# Minibinder design against a bacterial OmpR/PhoB-type domain-containing protein

Target sequence: MGTLIIDLDKFEVTAEGAKVELTATEFKILQLLASRRGRVLTRDQILDFLWGTEKAVVDRTVDVHIRNLREKLGAAASLIKNIRGVGYKLEE

Starting binder: SEAAIEAEHQRLLRRVERDGERLIRGLPSMTPDEQQAAILRFLDENSNRFFALLVESAPSRAQAARFQAESHAALQRVLRRVRRVLEAQ

This is the structural model for those sequences.
């Protein structure tokens, strides 16, 4: 991916050549989006990945985590597309 | 050392249990908004502790996968108990 590098072995993210420090949840969301690159993932699918069958306890947080993630990614944030009314995807 | 990393992971698992017990004991005295905030704080703090261990210790791929599976399961167990308490209200 051009401006975004994710190292799953070291749990490191580099955006625009600079290391980016993410929270556990931000990293997991980015990992999921990257594993399904090009596909739109609904908020419910993201919650399922994060919290499984107990997701209802915390169902309102995905947008906040995505916003914080995008702020940390700088210019690479453009790779995370908000598909209005559906969810999010990471562009190729 | 690998043994020290393993010991730290086990300590974090025990901390999830203690934090979870404290969270659950407090839930009945909280408003719904307070409950949600406390649950989120519990998840964020513990998830970040496990994540910091992964980043700092750079465990083997197999060890990292096991740590992630065990931490996920531990958090899920607490969330299941939380759901039951909230449903009993």
């Amino acid at each position: 991916m051009g401006t975004l590098i994710i190292d799953l072995d070291k749990f490191e993210v580099t955006a625009e050549g600079a290391k980016v420090e993410l929270t556990a949840t931000e990293f997991k969301i980015l990992q999921l989006l990257a594993s399904r690159r090009g596909r739109v993932l609904t908020r419910d699918q993201i919650l399922d990945f994060l919290w499984g069958t107990e997701k209802a306890v915390v169902d309102r947080t995905v947008d906040v985590h995505i916003r914080n993630l995008r702020e940390k990614l700088g210019a690479a944030a453009s790779l995370i597309k908000n598909i209005r009314g559906v969810g999010y995807k990471l562009e190729e | 050392s690998e043994a020290a990393i393993e010991a730290e992971h086990q300590r974090l698992l025990r901390r999830v249990e203690r934090d979870g017990e404290r969270l659950i004991r407090g839930l009945p005295s909280m408003t719904p908004d307070e409950q949600q905030a406390a649950i989120l704080r519990f998840l964020d703090e513990n998830s970040n502790r496990f994540f910091a261990l992964l980043v700092e210790s750079a465990p083997s791929r197999a060890q990292a996968a096991r740590f992630q599976a065990e931490s996920h399961a531990a958090l899920q167990r607490v969330l299941r108990r939380v759901r039951r308490v909230l449903e009993a209200q």

All structures and binding effects here were computed, not measured, and may be mistaken.

## Contacts with target F11, E54 and V57

The first mutant was V55R/R80Y. V55, in binder helix 2, grazed target K10 and F11, while R80, in helix 3, formed a salt bridge with target E54. This binder was predicted to bind more strongly than the starting design, and both changes were kept. R55 lay against F11 and paired with target E21, Y80 rested on E54, and binder L79 gained contact with target W51. Either longer reach at 55 or aromatic packing at 80 could have helped.

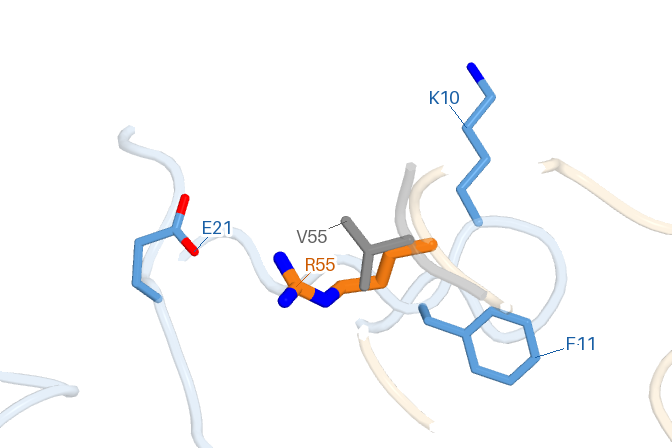
V55R beside target K10, F11 and E21, with the old side chain gray, the new one orange and target residues blue. Each close-up shows one of several predicted models, with close polar atoms joined by dashes; the text counts only contacts that most of the models share.

L79K/R83M altered two helix 3 residues: L79 sat against target W51, E54 and V57, and R83 formed a salt bridge with E54. Once these were introduced, the predicted interaction weakened sharply. The binder could not be placed reliably. A charge in a largely nonpolar contact, the loss of an ion pair, or both may have been responsible.

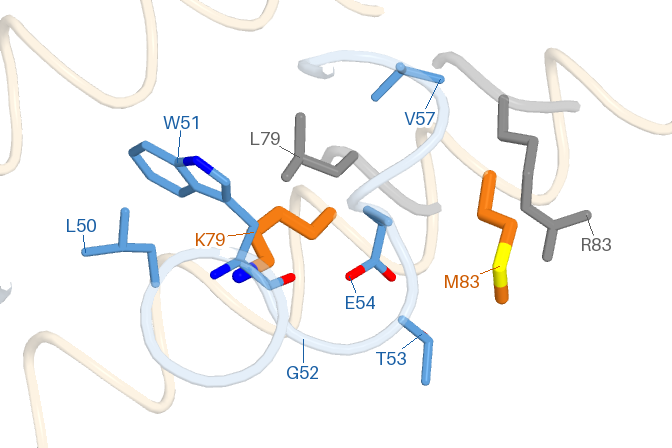
L79K/R83M with target W51, E54 and V57.

I39V shortened a helix 2 side chain that touched target V57. Modelled binding moved neither up nor down appreciably, so I39 stayed. Valine still reached V57, although binder L79 no longer did, suggesting that the extra carbon mattered little.

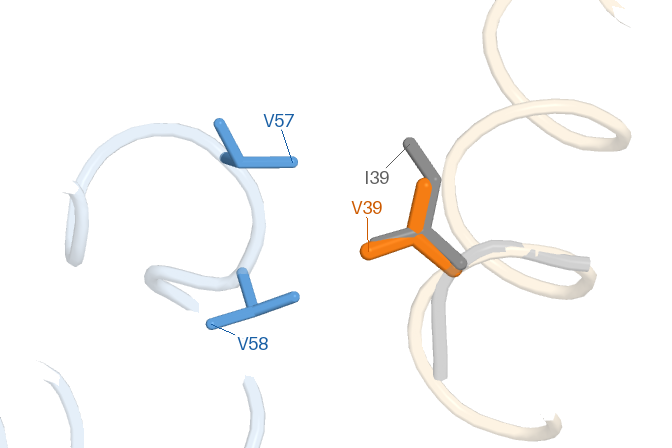
I39V with target V57 and V58.

L54M/Q68F involved two binder residues facing target F11, which L54 pressed against from helix 2 and Q68 brushed from helix 3. The pair weakened predicted binding and was dropped. Both new residues met F11, and F68 also reached target K28, while binder L79 lost V57. The added bulk may have shifted the helices.

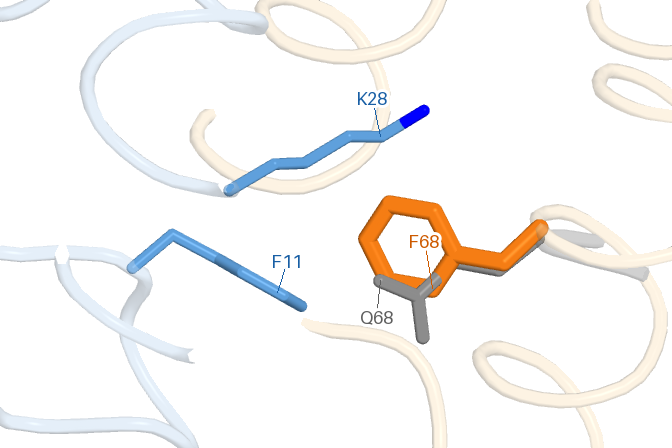
Q68F with target F11 and K28.

F51Y/R61S was evaluated next. Binder F51, in helix 2, nestled among target F11, T23, A24 and F27, and R61, in helix 3, formed a salt bridge with target D9. This mutant was predicted to bind more weakly than the best design so far. Y51 kept the ring contacts and added a hydrogen bond to the F11 backbone, but S61 hardly reached D9. The lost ion pair or the burial of a hydroxyl could explain the decline.

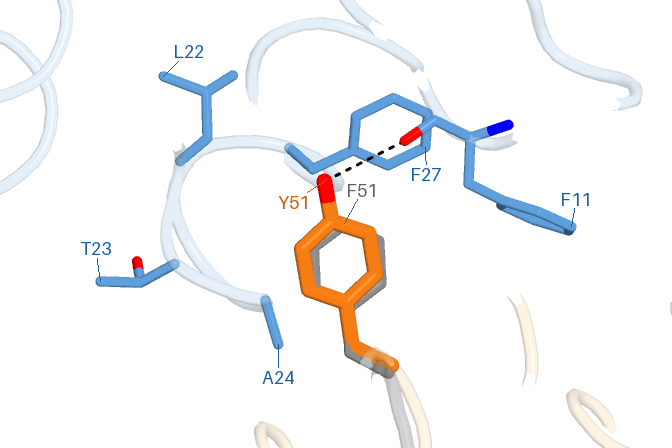
F51Y with target F11, T23, A24 and F27.

L79M/V82T changed the leucine lying against target W51, E54 and V57, and a helix 3 valine that also touched V57. With these introduced, the computed interaction persisted essentially unaltered, and neither was adopted. M79 retained E54 and V57, while T82 made no lasting contact. Methionine, flexible and nonpolar, was apparently an adequate substitute for leucine.

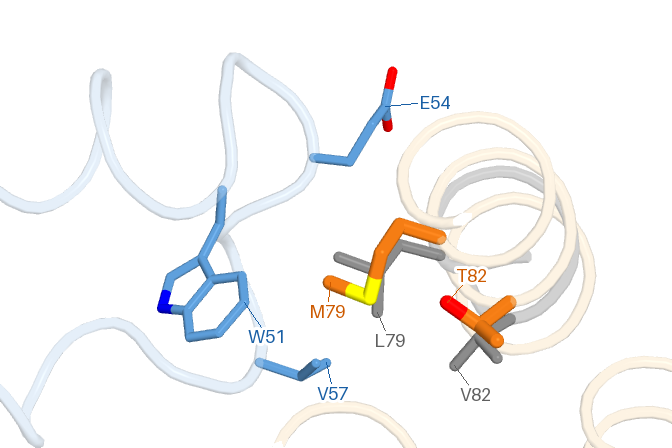
L79M/V82T with target W51, E54 and V57.

F51T/Q68W replaced the binder ring lodged between target F11 and F27, along with the glutamine that skimmed F11. Per the model, binding moved steeply downward. No dependable binding arrangement emerged. Threonine probably could not fill the ring's space, though the large tryptophan may also have interfered.

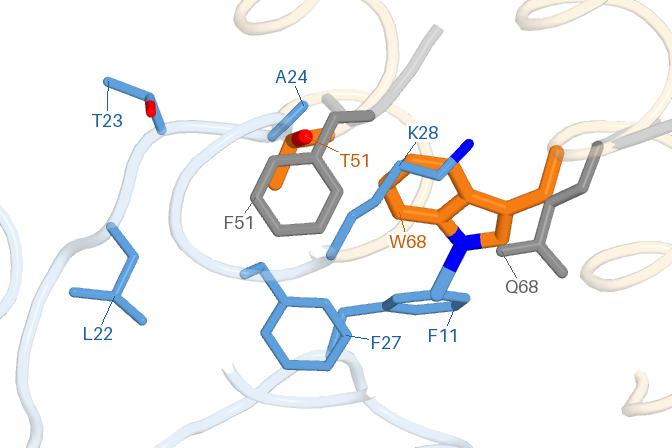
F51T/Q68W with target F11, A24, F27 and K28.

## Around target W51 and V58

In S47W/R83Q, the original helix 2 serine lightly touched target A24, and the arginine paired with target E54. These changes greatly weakened predicted binding. W47 reached target K28 and W51, but Q83 scarcely met E54. Binder Q76 also lost its hydrogen bond to the W51 backbone, and L79 lost V57. Crowding by tryptophan or removal of the charge may have loosened helix 3.

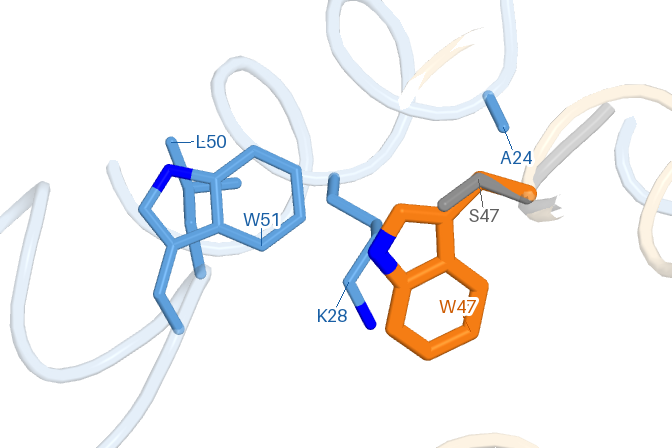
S47W with target A24, K28 and W51.

L40F was evaluated at a helix 2 position that contacted target V58 and T61. It was expected to bind about as strongly as the best design so far and was not retained. The ring met target H65 instead, and binder Q76 gained contact with target E54. Leucine's particular contacts therefore seemed dispensable.

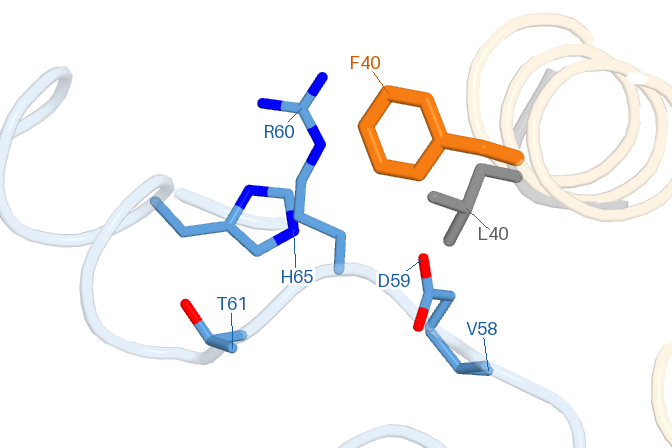
L40F with target V58, T61 and H65.

Q36I/L79Y changed a helix 2 glutamine at the fringe of target D59 and the leucine beside target W51, E54 and V57. Once both were in place, the modelled interaction became far weaker. The binder's position was uncertain. A rigid, hydroxyl-bearing ring may have fitted poorly at 79, although Q36I was never tested separately.

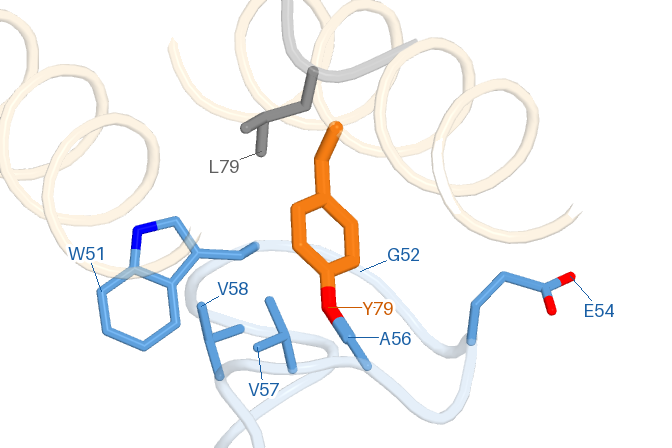
L79Y with target W51, E54 and V57.

A64I/L79E combined a change to that same leucine with one to a helix 3 alanine in slight contact with target F11. Computed binding fell a long way. I64 lay against F11, but E79 only grazed target W51, E54 and A56. Binder Q76 lost its W51 backbone bond, and Y80 lost E54. Glutamate plausibly suited neither the nonpolar surface nor the nearby negative charge of E54, though I64 may have contributed.

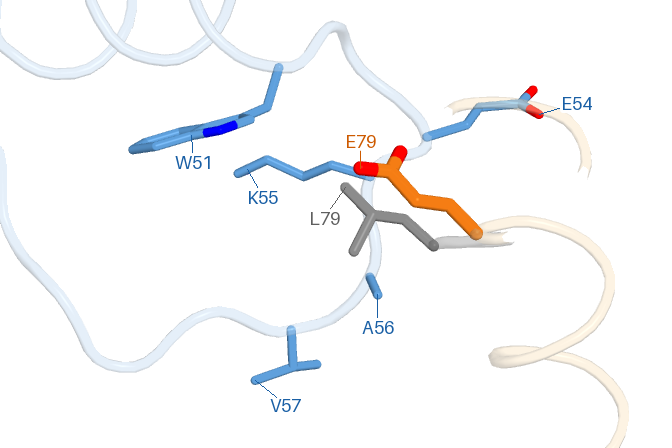
L79E with target W51, E54 and A56.

## Binder helices 1 and 2

D19E lengthened a helix 1 residue that had no consistent contact with the target. It had no clear effect on predicted binding and was left out. E19 likewise stayed off the interface, as might be expected of a conservative swap there. Binder L79 lost contact with target V57, for no evident reason.

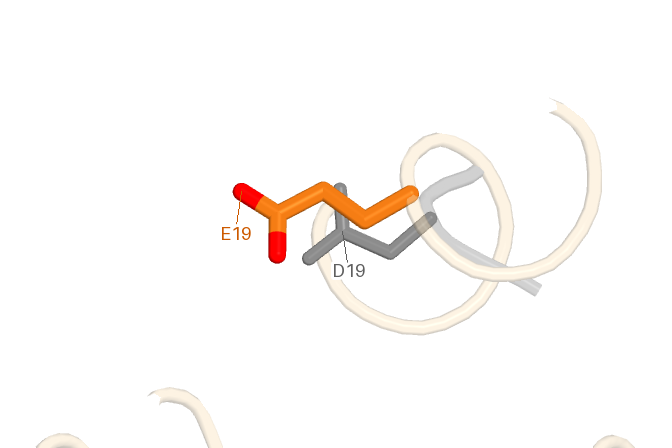
D19E, with no target residue near enough to be drawn.

N48Q/F51E was evaluated in helix 2, where N48 hydrogen-bonded to the backbone of target A24 and F51 occupied the patch around target F11 and F27. This binder was predicted to bind far more weakly than the best design so far. It had no convincing placement on the target. A carboxylate among aromatic rings was a likely cause, and the longer amide may have added to the cost.

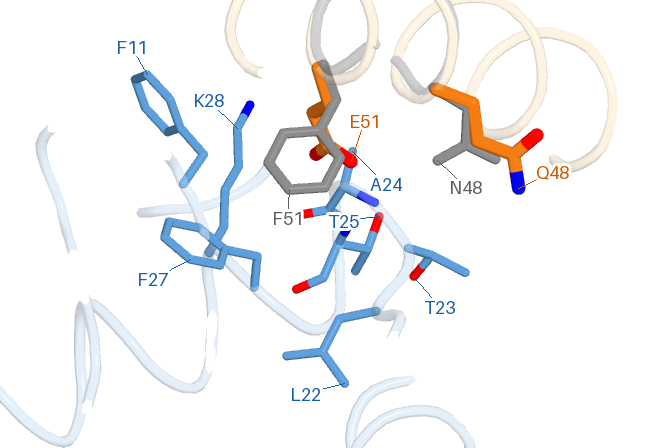
F51E/N48Q laid onto the earlier design's pose, with target F11, A24 and F27.

L40E put a charge in place of the leucine touching target V58 and T61. Once it was introduced, the predicted interaction strengthened, and this mutant became the best design so far. E40 touched only T61 and formed no new salt bridge, so the contacts did not explain the gain.

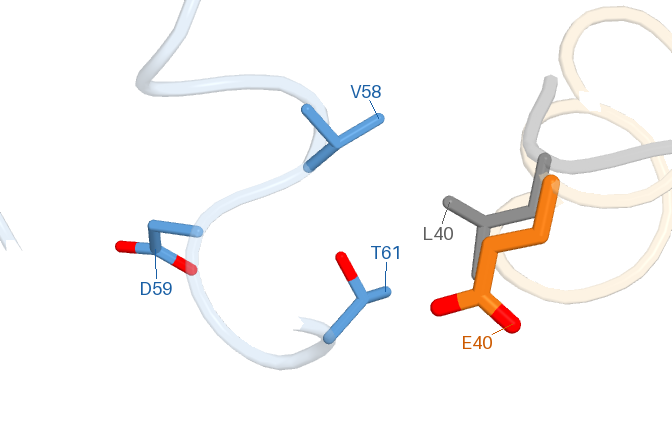
L40E with target V58, D59 and T61.

## Side-chain and backbone contacts at target F11, W51 and A24

R55Q/Q76I changed two polar binder residues. R55 lay against target F11 and paired with E21, while Q76, in helix 3, hydrogen-bonded to target T53 and the W51 backbone and touched E54. Per the model, binding moved upward, and both changes were carried forward. Q55 gave up the salt bridge but kept its F11 contact and bonded to that residue's backbone. I76 and binder L75 now both rested on W51. The backbone bond or better nonpolar cover of the tryptophan may have outweighed the lost polar contacts.

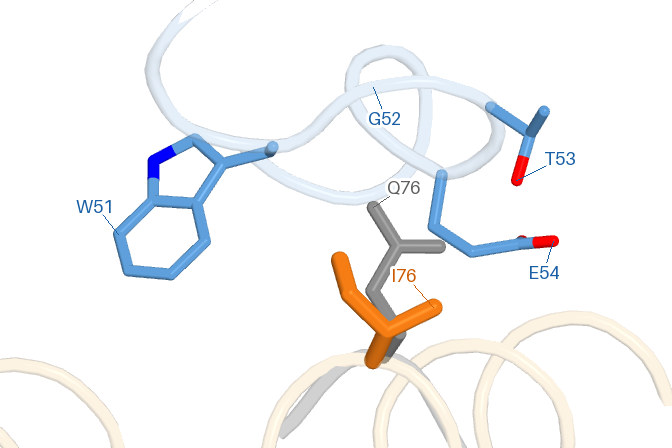
Q76I with target W51, T53 and E54.

I39L/N48Q altered the binder isoleucine touching target V57 and the asparagine bonded to the target A24 backbone. The pair weakened predicted binding and was discarded. Both contacts survived, but binder L75 lost target W51 while L79 gained V58. The different side-chain shapes may have nudged the binder out of its fit.

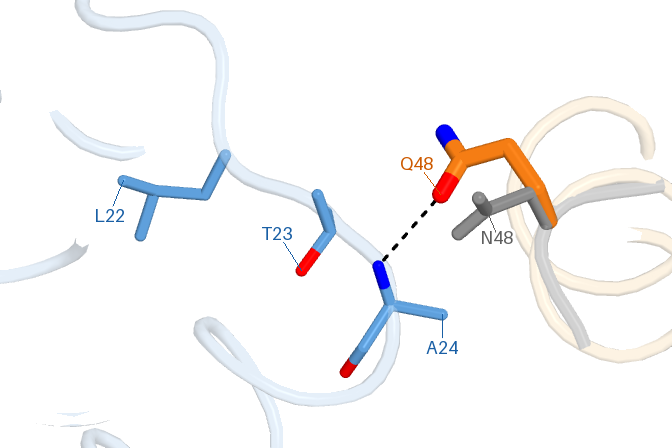
N48Q with target L22, T23 and A24.

## The interface as a whole

The best design overall was the one produced by R55Q/Q76I. Relative to the start it carried L40E/V55Q/Q76I/R80Y, and it was predicted to bind far better, with a confidently modelled interface.

Final binder: SEAAIEAEHQRLLRRVERDGERLIRGLPSMTPDEQQAAIERFLDENSNRFFALLQESAPSRAQAARFQAESHAALIRVLYRVRRVLEAQ

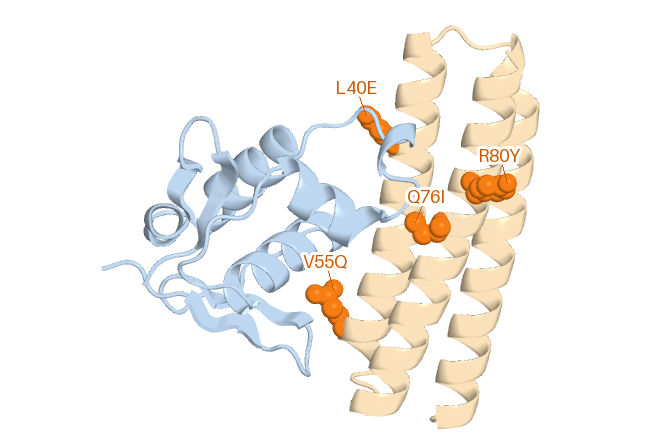
The final complex, with the target pale blue, the binder pale orange and side chains that differ from the start as orange spheres.

The predictions favored covering two largely nonpolar patches on the target. At F11, T23, A24 and F27, they favored phenylalanine at binder position 51, with L54, A64 and Q68 around F11. The amides of binder N48 and Q55 supplied backbone hydrogen bonds. At target W51, V57 and V58, they favored aliphatic binder side chains: I39, L43, L75, I76, L79 and V82, with valine tolerated at 39 and methionine at 79. Target E54 was met by binder Y80 and the positive charge of R83. Glutamate was preferred at binder position 40, for unclear reasons.

The predictions disfavored mutants with small polar or charged residues at 51, charged or aromatic residues at 79, large rings at 47 or 68, glutamine at 48, or loss of the arginine at 61 or 83. Each of those changes came paired with another, so the individual penalties remained inferences.